Biochemist: The target is gamma-glutamylcyclotransferase from Paenibacillaceae: MYGESGRHTIRVFVYGTLLPGMPNRHIIEPYVRAMQPGRVRGRLLDAGSYPALVLEPAIGLRFVRGNWTDIDADGLPVLDELEEFYGIEEKNDYERVWIRDADEPNHEGWVYVWPTARGYPEAAGDWWPDAASNSRNRS

The starting nanobody is: EVQLVESGGGLVQAGGSLRLFCAASGFTVSSYFMAWLRQAPGKRREWVALITPRLRISYADSVKDRFTISRDNAKNTVSLQMNSLKPEDTAIYFCARYSLKELALWGQGTQVTVSS

This is the structural model for those sequences.
């Protein structure tokens, strides 16, 4: 989905290490044109230094906070490469899927998810920067 | 040990050129997102250039058409060719490694000073 100005922009829900101030932010910074907070229905998983999201779109009772991020379309292949998404029906690590915001139905776009939890625990809370900060306080 | 070592910095007149090198040990540069960042005195570190495992390349607008990032897999190095240097390019330049699942790694940096 392209942006409103006729520029080739796309919207991606960012909930992990690509958030502002997080370790991988620089990877997408050149492509970012706009951001706004949002949340989606799902479980936020804690894989240690990075998170994953398992969606619960219809009747889920849990939410994950993040930013709807408008990026230049040239940034999508870079994100696909980072997330190891090679295409629909390919052998992927993260899957790239289309979803709507839990509260604002006009906010929709792409998100990188896991189909299953892969045995990882849920993160502490719904905001990855807080969960990652808490790992600094463990020894 | 895993580390990045930058070199090639120095003092140069405006309009001149420098080539920076980043030598990696303990990992293969072609398997990671590799980047150059810079930090001017009193300012935040900013990105300059990025090269991905699949050779996608991007540059900050301020350096586009003047700087060229490249990767040498045989030597396990990343380079930054800097042409038409301006006083605004004065900074410590850092090589960085990124991936989704591993912590980012930076080198110690190399100073570039461009005199007017």
């Amino acid at each position: 989905m392209y942006g409103e100005s006729g520029r080739h922009t796309i919207r991606v829900f960012v909930y992990g290490t690509l958030l502002p101030g997080m370790p991988n932010r620089h990877i997408i910074e050149p492509y970012v044109r706009a951001m706004q907070p949002g949340r989606v229905r799902g479980r936020l998983l804690d894989a240690g230094s990075y998170p994953a999201l398992v969606l619960e779109p219809a009747i889920g009772l849990r939410f994950v906070r993040g930013n709807w991020t408008d990026i230049d379309a040239d940034g999508l292949p870079v994100l696909d490469e980072l997330e190891e998404f090679y295409g629909i029906e390919e052998k992927n690590d993260y899957e790239r899927v289309w979803i709507r915001d839990a509260d604002e139905p006009n906010h929709e776009g792409w998100v990188y998810v896991w189909p299953t939890a892969r045995g990882y625990p849920e993160a502490a809370g719904d905001w990855w920067p807080d969960a990652a900060s808490n790992s600094r306080n463990r020894s | 040990e895993v580390q990045l070592v930058e070199s090639g910095g120095g003092l140069v007149q405006a309009g001149g050129s420098l080539r920076l090198f980043c030598a990696a040990s303990g990992f293969t540069v072609s398997s990671y997102f590799m980047a150059w960042l810079r930090q001017a005195p009193g300012k935040r570190r900013e990105w300059v250039a990025l090269i991905t495992p699949r050779l996608r390349i991007s540059y900050a607008d301020s350096v586009k058409d003047r700087f060229t990032i490249s990767r040498d897999n045989a030597k396990n190095t990343v380079s930054l060719q800097m042409n038409s240097l301006k006083p605004e390019d004065t900074a410590i330049y850092f090589c960085a490694r990124y991936s989704l699942k591993e912590l980012a790694l930076w080198g110690q940096g190399t100073q570039v000073t461009v005199s007017s």

Structural biologist: Every structure and binding outcome here comes from prediction and scoring of the modelled interface, not from measurement.

Biochemist: Numbering sequentially along each chain, what happens with tyrosine in place of the binder's Thr52?

Structural biologist: This CDR2 threonine hydrogen-bonds to the target's Glu81. With tyrosine, computed binding goes down sharply. The ring rests on target Val78 and the hydrogen bond disappears, a loss that new contacts from binder Pro53 and Arg54 to Glu81 apparently cannot offset. The site probably suits a small polar residue.

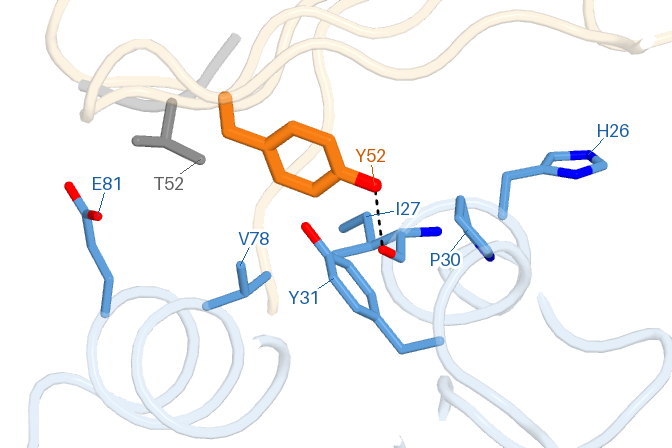
Tyrosine in place of Thr52 near target Val78 and Glu81, with the old side chain gray, the new one orange and target residues blue. These views use one predicted model apiece and draw its polar contacts as dashes; some don't hold up in repeat predictions, and the text doesn't count them.

Biochemist: What about arginine in place of Phe33, in CDR1?

Structural biologist: The phenylalanine lies against the target's Ile27, Val78, Glu81 and Leu82, all in helices. The variant is far inferior by the score, and no reliable binding arrangement emerges. A charged group is probably poorly tolerated on this largely hydrophobic patch.

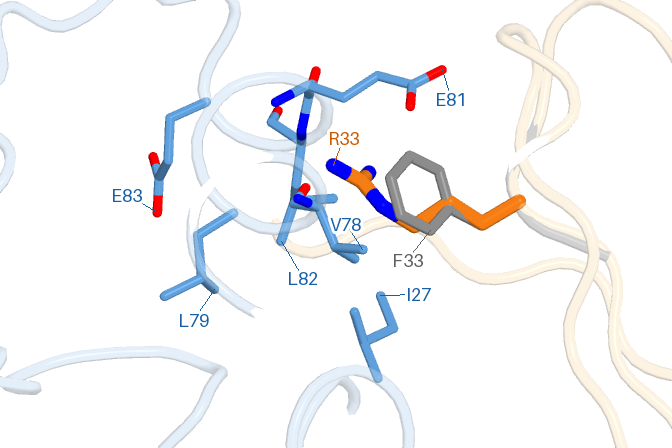
Arginine in place of Phe33, overlaid on the reference pose near target Ile27, Val78, Glu81 and Leu82.

Biochemist: And tyrosine in place of Phe33?

Structural biologist: That adds just a hydroxyl to the ring covering the same patch. It is expected to be a much weaker binder, and again its placement on the target is uncertain. My inference is that the hydroxyl lacks either room or a hydrogen-bonding partner.

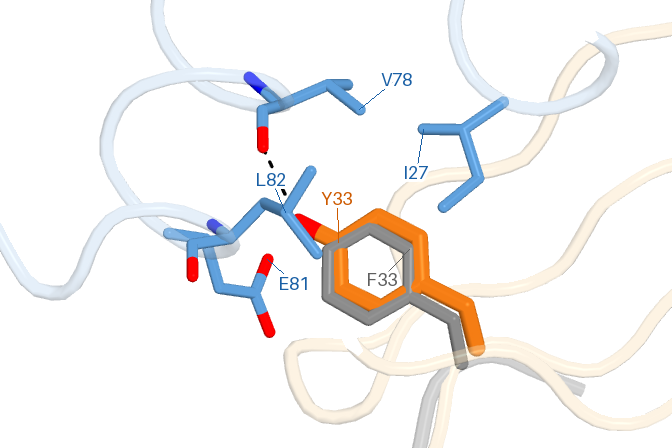
Tyrosine in place of Phe33, with target Ile27, Val78, Glu81 and Leu82.

Biochemist: How does valine in place of Phe33 fare?

Structural biologist: Here a short hydrocarbon branch replaces the ring that spans target Ile27, Val78 and Leu82. Computed binding goes down a long way. Valine makes no consistent contact with the target, although binder Thr52 now touches Val78. Being hydrophobic seems insufficient without the ring's reach.

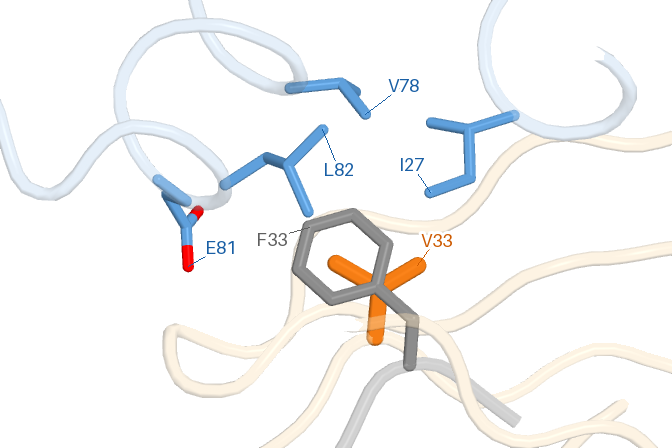
Valine in place of Phe33, with target Ile27, Val78, Glu81 and Leu82.

Biochemist: In CDR3, what does valine in place of Tyr98 do?

Structural biologist: The tyrosine sits against the target's Pro23, Asn24, His26 and Ile27. Computed binding goes up, and this variant becomes the reference. Valine keeps only the Ile27 contact, while binder Ser58 reaches target Pro30 and framework Leu37 leaves target His26. A compact side chain may let the surfaces settle together better, even though it touches less.

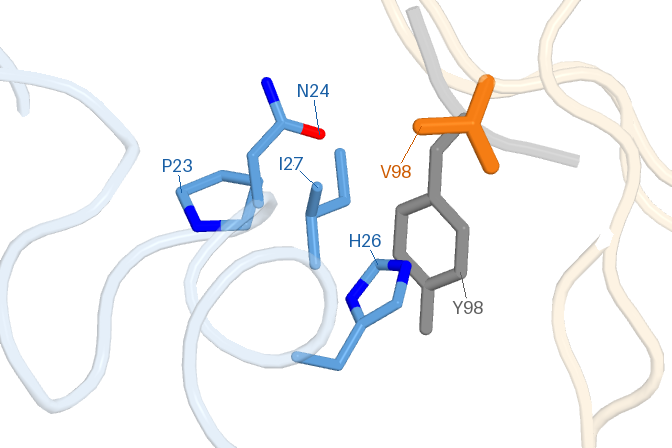
Valine in place of Tyr98, with target Pro23, Asn24, His26 and Ile27.

Biochemist: With Val98 carried forward, what about arginine in place of Thr52?

Structural biologist: The threonine still hydrogen-bonds to target Glu81. The arginine variant is far inferior by the score and has no dependable pose. Although its charge complements glutamate, arginine is probably too bulky here, as tyrosine seems to be.

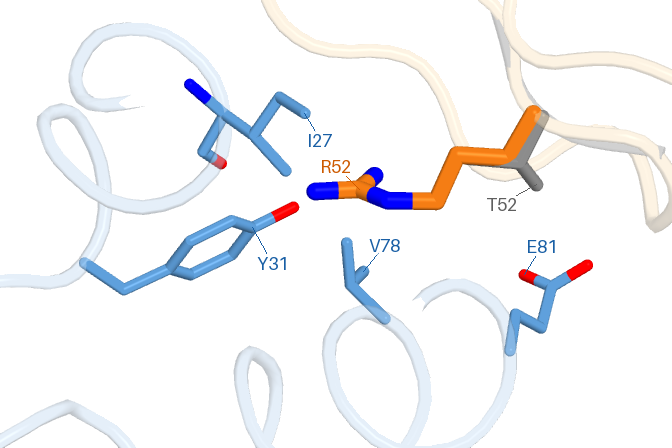
Arginine in place of Thr52, overlaid on the reference pose near target Ile27, Tyr31, Val78 and Glu81.

Biochemist: Suppose we have glutamate in place of Arg56.

Structural biologist: In the reference, this CDR2 arginine lies along target Pro77 and Val78 and forms a salt bridge with Glu81. The mutation is expected to give a much weaker binder. Glutamate retains only Val78, and binder Ser99 loses its backbone hydrogen bond to target Asn24. Binder Arg54 picks up a salt bridge to Glu81, but losing arginine's reach and placing a negative charge near that carboxylate probably cost more.

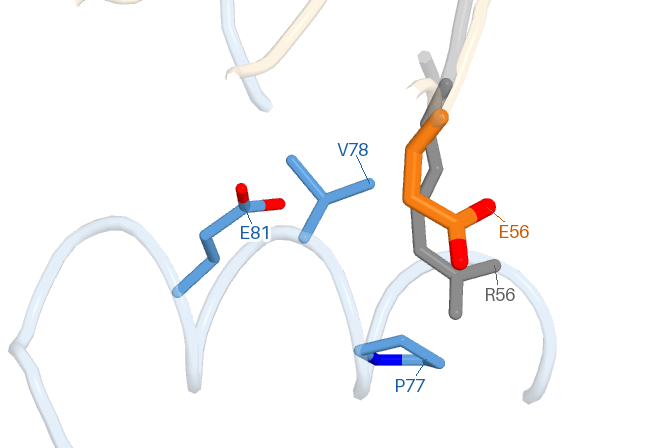
Glutamate in place of Arg56, with target Pro77, Val78 and Glu81.

Biochemist: And threonine in place of Ile57, next door?

Structural biologist: The isoleucine has no persistent contact with the target. The variant is superior by the score, so Thr57 joins Val98 in the reference. Threonine only grazes target Tyr31, which hardly explains the gain. An indirect effect on the shape of CDR2 is possible.

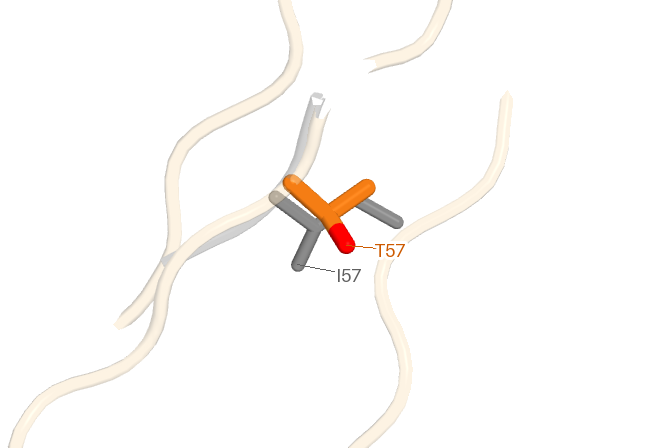
Threonine in place of Ile57, with no target residue near enough to be drawn.

Biochemist: What comes of isoleucine in place of Leu50?

Structural biologist: This CDR2 leucine rests on the target's Ile27. Computed binding goes down, even though isoleucine keeps that contact and adds target His26. The contacts don't account for the drop; perhaps branching closer to the backbone fits less comfortably here.

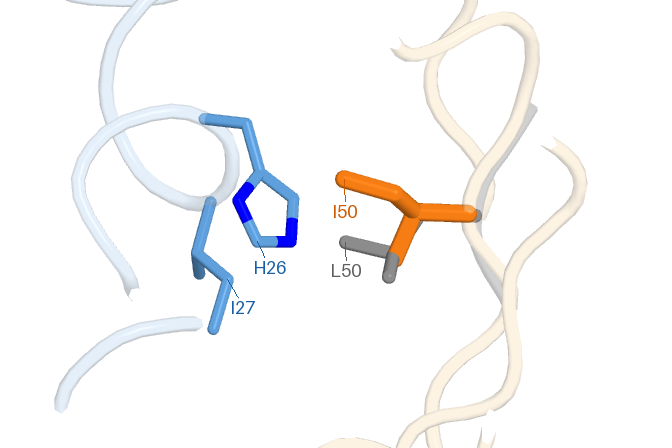
Isoleucine in place of Leu50, with target His26 and Ile27.

Biochemist: How about lysine in place of Arg56?

Structural biologist: That keeps the positive charge of the residue that touches target Pro77 and Val78 and pairs with Glu81. It is expected to be a weaker binder. Lysine contacts only Val78, with no salt bridge, and binder Thr52 loses its packing against Glu81. Charge alone seems inadequate, and arginine's longer reach and broad guanidinium group probably matter.

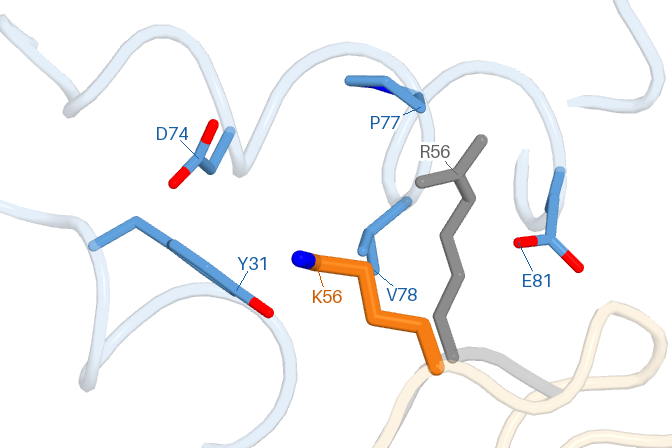
Lysine in place of Arg56, with target Pro77, Val78 and Glu81.

Biochemist: Back in CDR3, what about isoleucine in place of Leu100?

Structural biologist: The leucine nestles against the target's Leu82, Glu83 and Tyr94. By the score, the variant is greatly inferior. Isoleucine holds Leu82 and Glu83 but misses Tyr94. Elsewhere, binder Leu103 meets target Ser49, and binder Thr52 again stops packing against Glu81. Leucine's forked tip probably fills this site in a way its isomer cannot.

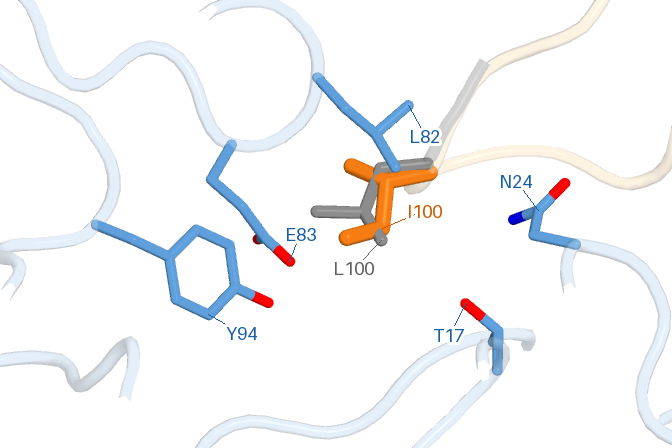
Isoleucine in place of Leu100, with target Leu82, Glu83 and Tyr94.

Biochemist: And arginine in place of Lys101?

Structural biologist: This CDR3 lysine faces target loops, with a backbone hydrogen bond to Ser49, packing on Tyr50 and a salt bridge to Asp93, close to the positive Arg118. With arginine, computed binding goes down. It keeps the Ser49, Tyr50 and Asp93 interactions and adds a salt bridge to target Glu84, so the contacts leave the result unexplained. An extra ion pair need not improve a prediction.

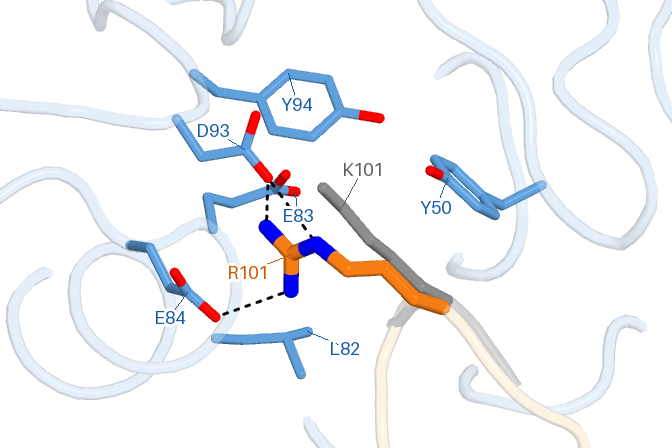
Arginine in place of Lys101, with target Tyr50, Glu84 and Asp93.

Biochemist: What happens with glutamine in place of Pro53?

Structural biologist: The proline, in CDR2, only brushes the target's Glu81. The variant is expected to be a stronger binder and becomes the reference, retaining Thr57 and Val98. Residue 53 now makes a backbone hydrogen bond to Glu81, and binder Thr52 gains contact with target Val78. Proline has no backbone NH to donate, so the benefit may come from restoring that group more than from glutamine's side chain.

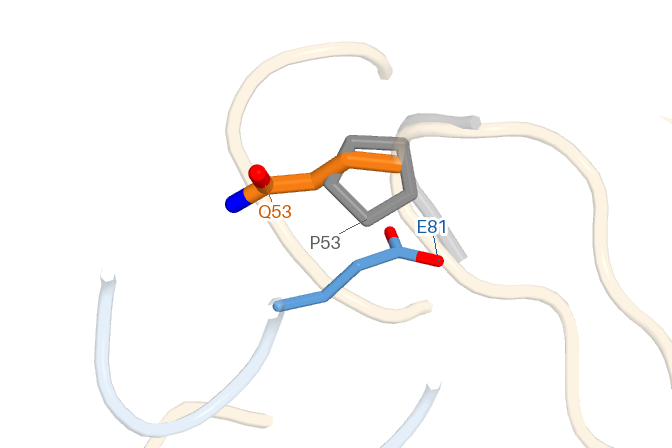
Glutamine in place of Pro53, with target Glu81.

Biochemist: How does asparagine in place of Ser58 compare?

Structural biologist: This CDR2 serine touches target Pro30. Computed binding stays about the same, and the reference keeps serine. Asparagine preserves the Pro30 contact and both packs against and hydrogen-bonds to target Tyr31. The new bond may merely repay the cost of displacing water from those polar groups.

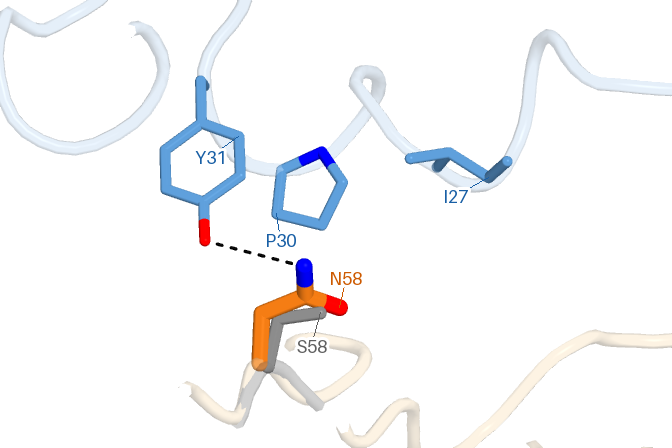
Asparagine in place of Ser58, with target Pro30 and Tyr31.

Biochemist: What about proline in place of Phe33?

Structural biologist: The phenylalanine still covers target Ile27, Val78, Glu81 and Leu82. Computed binding goes down steeply. Proline reaches only Leu82, and contacts shift around it: binder Arg56 leaves target Val78, Val98 leaves target His26, and Ser58 trades target Pro30 for Tyr31. Like valine, proline is probably too small for the patch, and it may also distort the backbone.

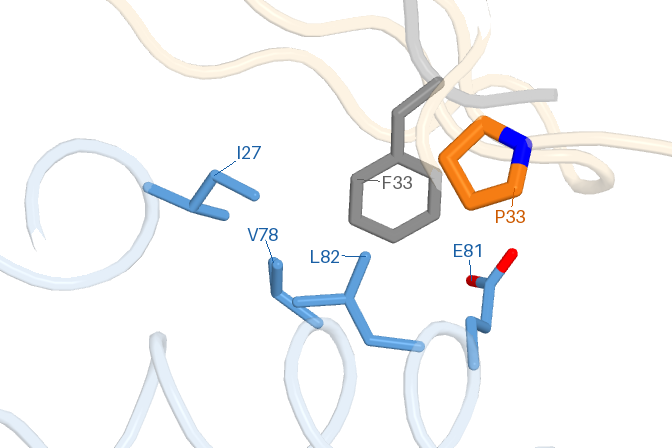
Proline in place of Phe33, with target Ile27, Val78, Glu81 and Leu82.

Biochemist: And glycine in place of Ser99?

Structural biologist: This CDR3 serine hydrogen-bonds through its backbone to target Asn24. The variant is inferior by the score. That bond survives, but binder Leu103 loses touch with target Pro23. Glycine's flexibility may leave the loop less well organized.

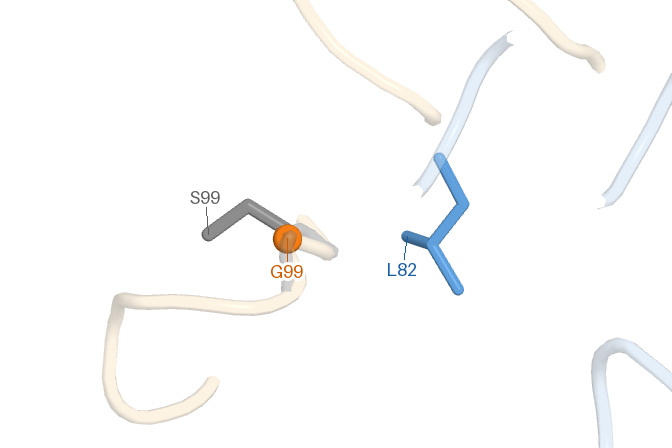
Glycine in place of Ser99, with target Leu82.

Biochemist: What does leucine in place of Val98 do?

Structural biologist: In the current reference, the valine touches target His26 and Ile27. The leucine variant is expected to be a far weaker binder. It contacts the same residues, while binder Trp47 gains target Pro30 and binder Leu103 loses target Pro23. These shifts hardly explain so large a fall, but since valine also outscores tyrosine, I infer that a compact, beta-branched residue fits best.

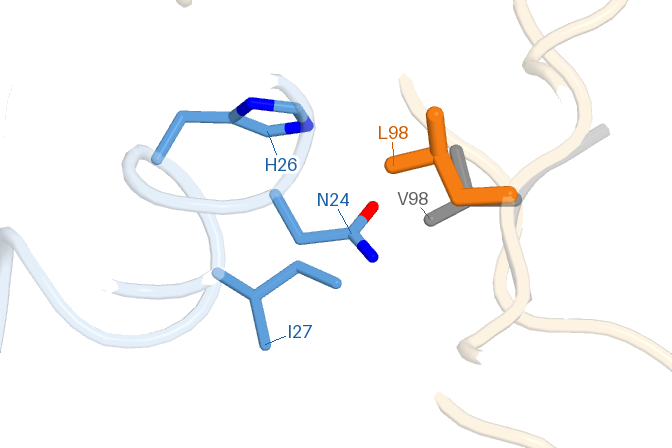
Leucine in place of Val98, with target Asn24, His26 and Ile27.

Biochemist: Which design comes out best overall?

Structural biologist: The one with glutamine in place of Pro53, threonine in place of Ile57 and valine in place of Tyr98. It is expected to be a much stronger binder than the starting nanobody, and its interface is predicted with confidence.

Its sequence is: EVQLVESGGGLVQAGGSLRLFCAASGFTVSSYFMAWLRQAPGKRREWVALITQRLRTSYADSVKDRFTISRDNAKNTVSLQMNSLKPEDTAIYFCARVSLKELALWGQGTQVTVSS

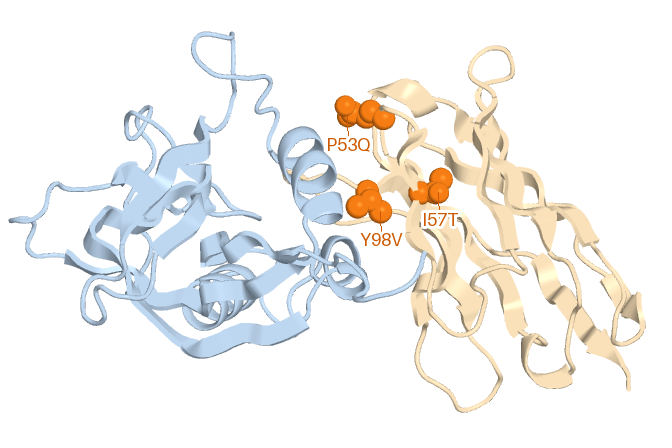
The whole final complex, with the target pale blue, the binder pale orange and the side chains that differ from the start as orange spheres.

Biochemist: So what does this target want from a binder?

Structural biologist: The predictions favor closely fitted hydrophobic side chains over its helices. Binder position 33 needs phenylalanine across target Ile27, Val78 and Leu82, as the smaller and more polar replacements all score far lower. Beside target Ile27, they favor leucine at binder position 50 and compact valine at 98. Leucine at 100 reaches target Leu82, Glu83 and Tyr94.

The main polar anchor is the target's Glu81. Around it, the predictions favor small, hydrogen-bonding Thr52, backbone hydrogen bonds from Gln53 and Arg54, and a salt bridge from Arg56, all in the binder's CDR2. Threonine is preferred at 57, for unclear reasons, while 58 accepts serine or asparagine. In CDR3, Ser99 holds target Asn24 through its backbone, and Lys101 pairs with target Asp93.

In the binder, they argue against bulk at 52 or 98, proline at 53, negative charge at 56 and glycine at 99. Even swapping leucine for isoleucine, or exchanging lysine and arginine, lowers computed binding at the positions tried, so the right shape appears to matter more than additional contacts.